The target was an FeS cluster biogenesis domain-containing protein from Pseudomonadota.

Target sequence: MIKITDAAAAQIRAANNNPDVFEMILRVAAYQEDDGSVNYGMGFDTEREADEHLVVNGIEILIAASSTPYLQGVTLDFVEMNPGDMRFIFIPPYSAEDGPESDSEPDADATSAE

Starting binder sequence: NSPWSRARERLIRAFVRRWYRLARYLMKRKLRRMKREGASPANIRRARRLIRIFEDDYRAFQRARGLTDEEMLEFGILLFELEVAVLAIP

Predicted starting complex, target first:
Amino acid sequence: MIKITDAAAAQIRAANNNPDVFEMILRVAAYQEDDGSVNYGMGFDTEREADEHLVVNGIEILIAASSTPYLQGVTLDFVEMNPGDMRFIFIPPYSAEDGPESDSEPDADATSAE
Amino acid sequence: NSPWSRARERLIRAFVRRWYRLARYLMKRKLRRMKREGASPANIRRARRLIRIFEDDYRAFQRARGLTDEEMLEFGILLFELEVAVLAIP
């Protein structure tokens, strides 16, 4: 499951406090490049028939089924890169230096995405 | 480039265009409401500046050639960051 930090949720919620955004839901997408690395996208969107709905840290999220395998254990954060320079970042679960958050059993039998 | 690369580029550009259209609409609605409800002149100027940057960045994205998949997706996130910054203005 994708995780959202308090900082990211707060920023998204501040945007969603706008009555004009009421009909829109945050879409999070993931796409694997030819070299195996994963890239991410985000934006407000309308619901489509085959979307998965999640509520994460109080934020409603739309995820297309094709994105779901690439979002497992990913953390969405909102950080200050430079003074006054805030950025949304996606932190993959594979980074040992960021402290992997999951102790779940990712055994080989469960990794059908190979 | 390969046929797979071109098809993938078209898909990514279509997603970014869809998000651009929705984001621009939402930001313009927000700016109209700010003016109607008497938001501070500084906040109105900030919203206008960010919307201009957003539109200029998208036009540059439309003209850009030879972008990698990573570069196109990063453009999408930068546009979203501008959108959220506008929508979050008091």
């Amino acid at each position: 499951m994708i995780k959202i930090t308090d900082a990211a949720a707060a920023q998204i919620r501040a945007a969603n406090n706008n009555p004009d955004v009421f009909e829109m839901i945050l879409r999070v997408a993931a796409y694997q490049e030819d070299d195996g690395s994963v890239n991410y996208g985000m934006g407000f969107d309308t619901e489509r028939e085959a979307d998965e709905h999640l509520v994460v840290n109080g934020i409603e999220i739309l995820i297309a089924a094709s994105s779901t395998p690439y979002l497992q254990g990913v953390t969405l954060d909102f950080v200050e890169m430079n003074p006054g320079d805030m950025r949304f970042i996606f932190i993959p679960p594979y980074s040992a230096e960021d402290g992997p958050e999951s102790d779940s059993e990712p055994d080989a039998d469960a990794t059908s995405a190979e | 480039n390969s046929p797979w690369s071109r098809a993938r580029e078209r898909l990514i550009r279509a997603f970014v265009r869809r998000w651009y259209r929705l984001a621009r609409y939402l930001m313009k609605r927000k700016l109209r409401r700010m003016k109607r409800e008497g938001a501070s002149p500084a906040n109105i100027r900030r919203a206008r500046r960010l919307i201009r940057i957003f539109e200029d960045d998208y036009r540059a994205f439309q003209r850009a050639r030879g972008l990698t998949d990573e570069e196109m997706l990063e453009f999408g996130i930068l546009l979203f960051e501008l959108e959220v910054a506008v929508l979050a203005i008091p």

All structures and effects on binding described here were inferred by computation, not observed in experiments.

The first mutant carried L26->I in helix 1 of the binder, and predicted affinity rose sharply. Leucine had rested against the target's V21 and M24, whereas isoleucine lay against D20, M24 and F44. Elsewhere, binder L87 gained contact with target N18, and binder R29 lost its salt bridge to target D20. Isoleucine is the same size as leucine but branches nearer the backbone, so shape probably made the difference. This mutant became the parent sequence.

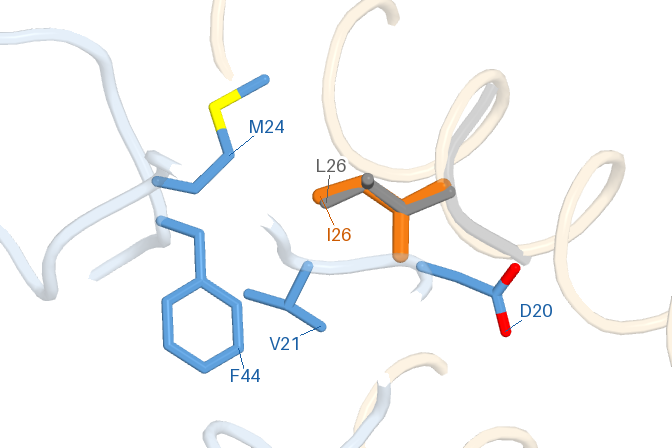
The L26->I swap beside target D20, V21, M24 and F44, with the old side chain in gray, the new one in orange and target residues in blue. Throughout, dashed lines are the polar contacts of just the one model drawn; the description keeps to bonds found in a majority of the models.

With G76->M in helix 3, predicted binding was reduced. Methionine, like glycine, only grazed target M42. Meanwhile, binder W19 lost its packing against target G41 and M42, and binder R18 lost its hydrogen bond to target T46. The added bulk may have disturbed its neighbors without making a useful contact itself. Glycine stayed.

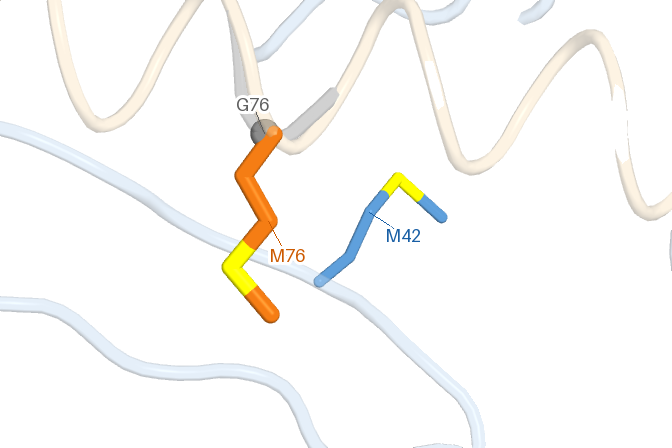
The G76->M swap beside target M42.

The R33->K mutant, altered in helix 1, ranked far lower than the parent sequence. Arginine had lain against P19 and D20 in a target loop, but the lysine mutant could not be placed reliably, so its contacts were unknown. Both side chains are positive, which suggested that arginine's longer reach or flat guanidinium group mattered beyond charge alone. The swap was dropped.

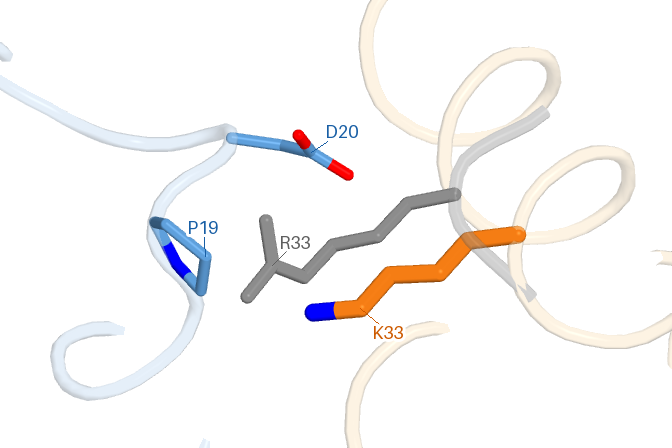
The R33->K swap with target P19 and D20.

Predicted binding was improved by D69->H in helix 3. Aspartate had pressed against target E33, putting two negative charges close together. Histidine kept that contact and formed a hydrogen bond to E33, while binder E70 gained packing against target N39. Replacing a repulsive charge with a largely neutral hydrogen-bond donor plausibly explained the gain. H69 joined I26 in the parent sequence.

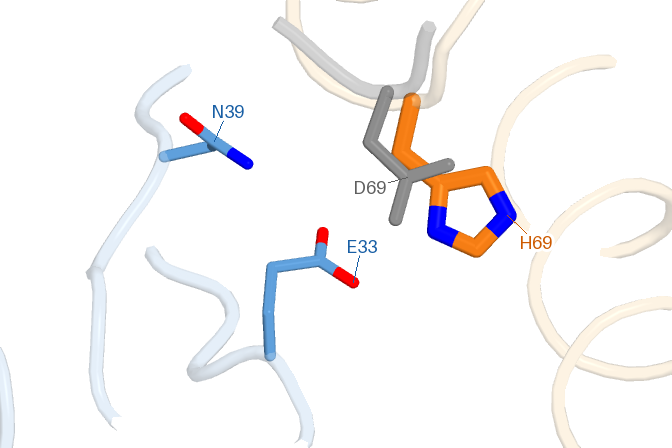
The D69->H swap with target E33 and N39.

After R8->I in helix 1, predicted affinity fell. Arginine had donated a hydrogen bond to the backbone of target Q32, which an isoleucine side chain cannot do. Isoleucine settled against target Y31 instead, but binder F15 and L73 both lost contact with that ring. The new nonpolar contact apparently did not repay these losses, and R8 was retained.

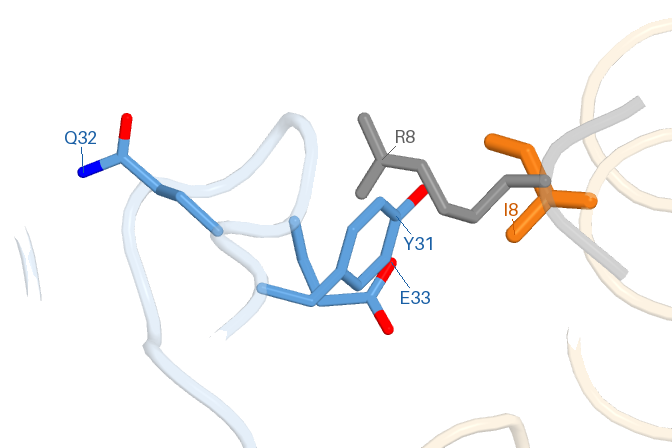
The R8->I swap near target Y31, Q32 and E33.

The L78->Y swap in helix 3 left predicted binding essentially unchanged. Leucine had leaned on target R87, whereas tyrosine found no lasting partner on the target. The leucine contact therefore seemed to contribute little. The parent sequence stayed as it was.

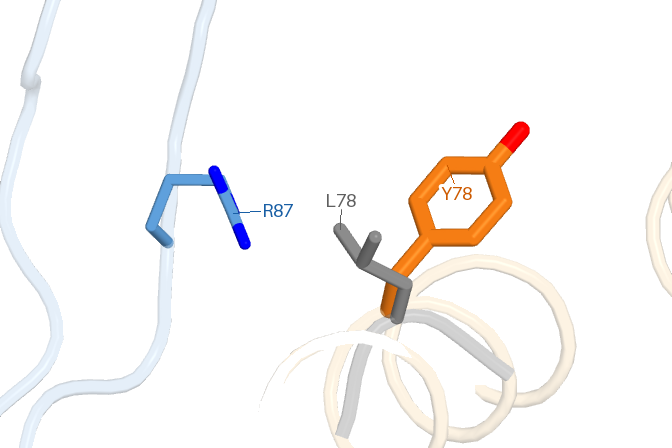
The L78->Y swap beside target R87.

A mutant with E81->Y, also in helix 3, underperformed in silico. Glutamate had packed against target R87 and F88, forming a salt bridge to the former and a hydrogen bond to the backbone of the latter. Tyrosine touched target F78, M86 and F88 but made neither polar interaction. Matching this strand's charge and backbone appeared to be worth more than extra hydrophobic contact, and E81 was kept.

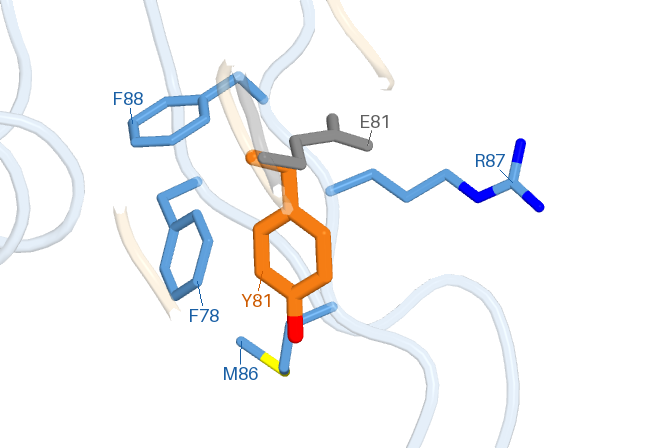
The E81->Y swap among target F78, M86, R87 and F88.

Predicted affinity held about level with L11->V in helix 1. Leucine had only brushed target Y31, and the shorter valine made no consistent contact with the target, so there was probably little to lose. The swap was not carried forward.

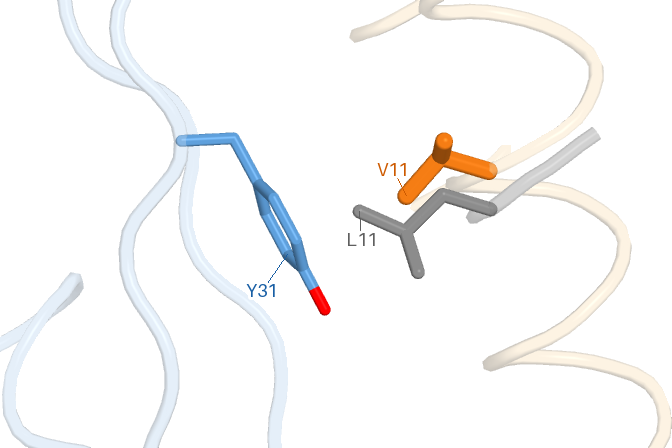
The L11->V swap beside target Y31.

The W19->S mutant, changed in helix 1, outperformed the parent sequence in silico by a wide margin. Tryptophan had covered G41, M42 and G43 on a target strand, while serine just skimmed M42 and G43. Farther along the interface, binder S2 gained a hydrogen bond to target D34 and binder R8 gained packing against target Y31 and Q32, although binder F15 lost contact with Y31.

Serine's own contacts did not explain the result. One possibility was that the bulky indole had propped the helix away from the target, and that removing it let the binder's N-terminal end settle more favorably. The parent sequence now carried S19, I26 and H69.

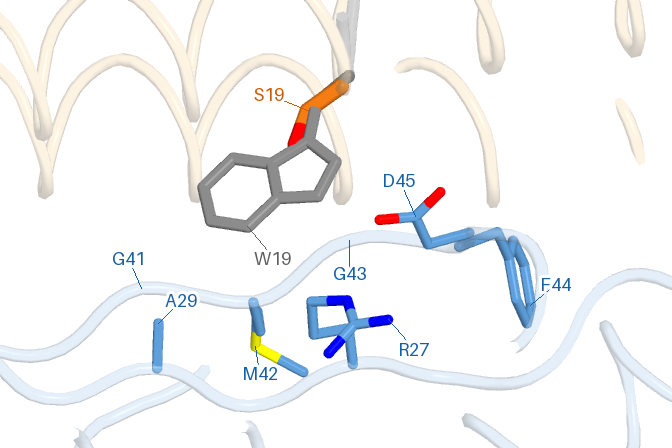
The W19->S swap with target R27, A29 and G41 through D45.

With I26->V, the mutant ranked about level with the parent sequence. Valine kept the contacts with target D20 and M24 but not F44, and binder L22 picked up contact with M24. This cast doubt on F44 as the main reason for isoleucine's earlier advantage over leucine. The features shared by valine and isoleucine, branching at the beta carbon and contact with D20, offered a likelier explanation. I26 remained.

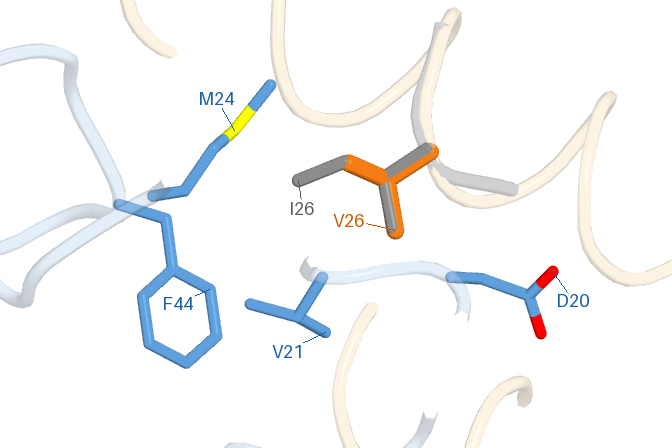
The I26->V swap near target D20, V21, M24 and F44.

The E70->G swap in helix 3 made no appreciable difference to predicted binding. Glutamate had rested against target N39, which glycine hardly reached. That contact, which had appeared alongside H69, thus looked dispensable. The parent sequence kept E70.

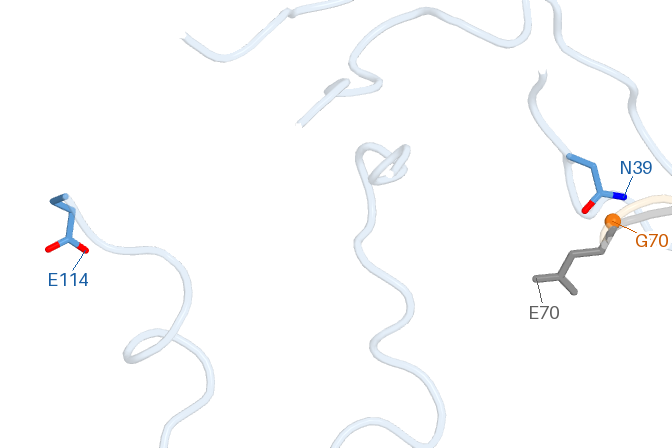
The E70->G swap with target N39 and E114.

Predicted affinity was lower with L73->Y in helix 3. Leucine had fitted against target Y31, N39 and Y40, and tyrosine kept only the first two. Also lost were the hydrogen bond from binder S2 to target D34, the packing of binder I12 against target Y31, and that of binder Y25 against target M24. Such scattered losses suggested that the larger ring shifted the whole binder. The swap was discarded.

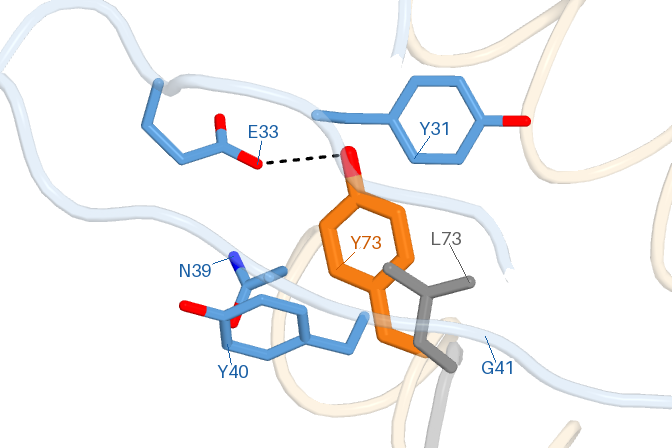
The L73->Y swap among target Y31, E33, N39, Y40 and G41.

The L78->Q mutant performed much like the parent sequence in silico. Glutamine made only glancing contact with target R87, where leucine had packed, and binder L22 gained contact with target M24. As with tyrosine, loosening the R87 contact from this position seemed to cost little. Leucine stayed.

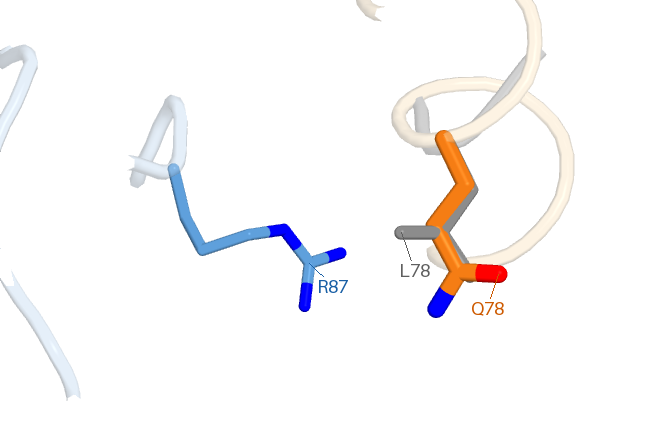
The L78->Q swap beside target R87.

The I12->L swap in helix 1 reduced predicted binding. Both isomers lay against target Y31, so that contact alone did not explain the difference. However, binder S2 lost its hydrogen bond to target D34, and binder R8 lost its packing against target Y31 and Q32, the same contacts that had arrived with S19. Isoleucine's shape may have helped to seat this end of the helix, and it was retained.

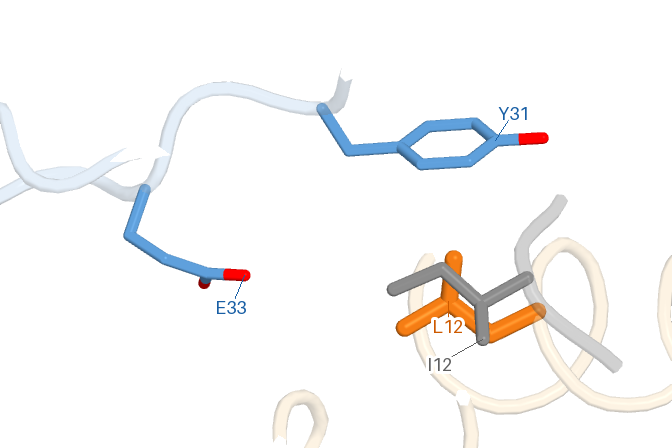
The I12->L swap near target Y31 and E33.

When L78->Y was repeated, now in the parent sequence containing S19, predicted binding was again about unchanged. Tyrosine once more gave up leucine's contact with target R87 without finding a stable replacement. The tolerance at this position thus held in both backgrounds, and the swap was not adopted.

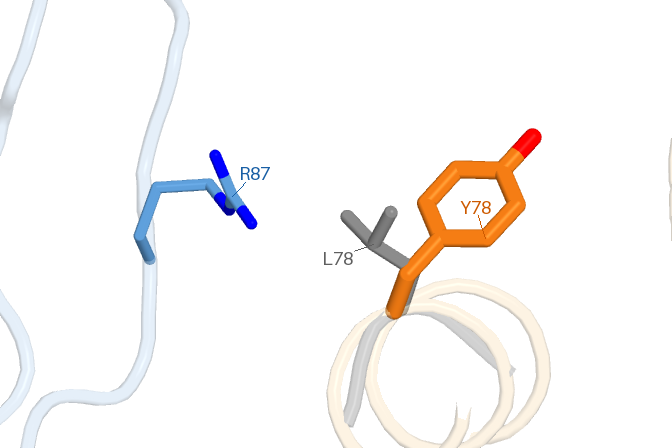
The L78->Y swap shown with target R87.

Predicted affinity hardly moved with S5->D in helix 1. Serine had made marginal contact with target D34, and aspartate sat near the like charge of target E33. A similar pairing had seemed costly at binder position 69, but here, perhaps, water screened the charges at the edge of the interface. S5 was kept.

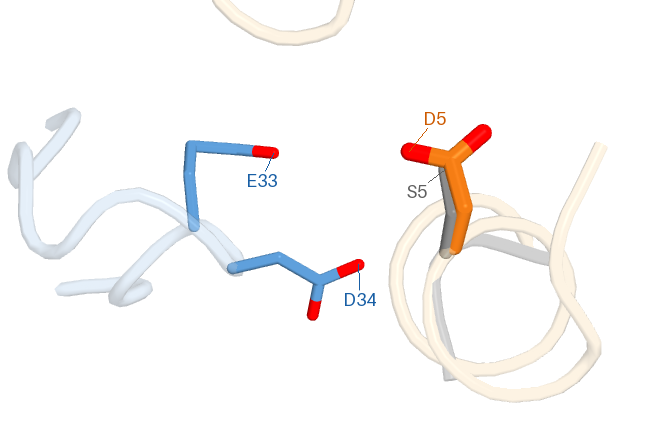
The S5->D swap near target E33 and D34.

The best design overall combined W19->S, L26->I and D69->H. It ranked far higher than the starting binder, and its interface was predicted with confidence.

Final binder sequence: NSPWSRARERLIRAFVRRSYRLARYIMKRKLRRMKREGASPANIRRARRLIRIFEDDYRAFQRARGLTHEEMLEFGILLFELEVAVLAIP

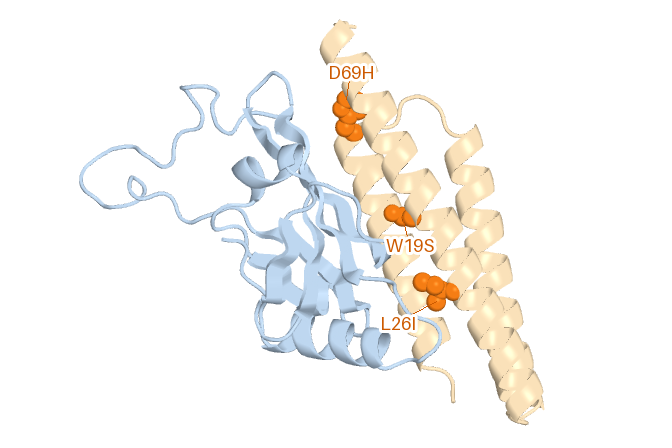
The final complex, with the target in pale blue, the binder in pale orange and the side chains that differ from the start as orange spheres.

Taken together, the predictions favored a binder that met this target with helices 1 and 3. On helix 1, they preferred a small serine to tryptophan at position 19, facing target M42 and G43, and a beta-branched isoleucine or valine at 26, against target D20 and M24. They also favored arginine at 33 for the target's N18 to D20 loop, and arginine at 8 with isoleucine at 12 for its Y31 to D34 stretch. On helix 3, they favored a hydrogen-bond donor such as histidine at 69 opposite target E33, leucine at 73 against target Y31, N39 and Y40, and glutamate at 81 for target R87 and the F88 backbone. Binder F15 and F80 supplied broad aromatic packing, and binder R18 formed a salt bridge to target D45, although no swap tested these residues.

Binder positions 5, 11, 70 and 78 tolerated the swaps tried. The predictions disfavored a negative charge at 69, the bulkier side chains tried at 19, 73 and 76, and trading the polar bonds at 8 or 81 for nonpolar contact. They also weighed against some seemingly conservative choices, namely lysine at 33 and leucine at 12 or 26, where side-chain shape appeared to matter as much as chemical class.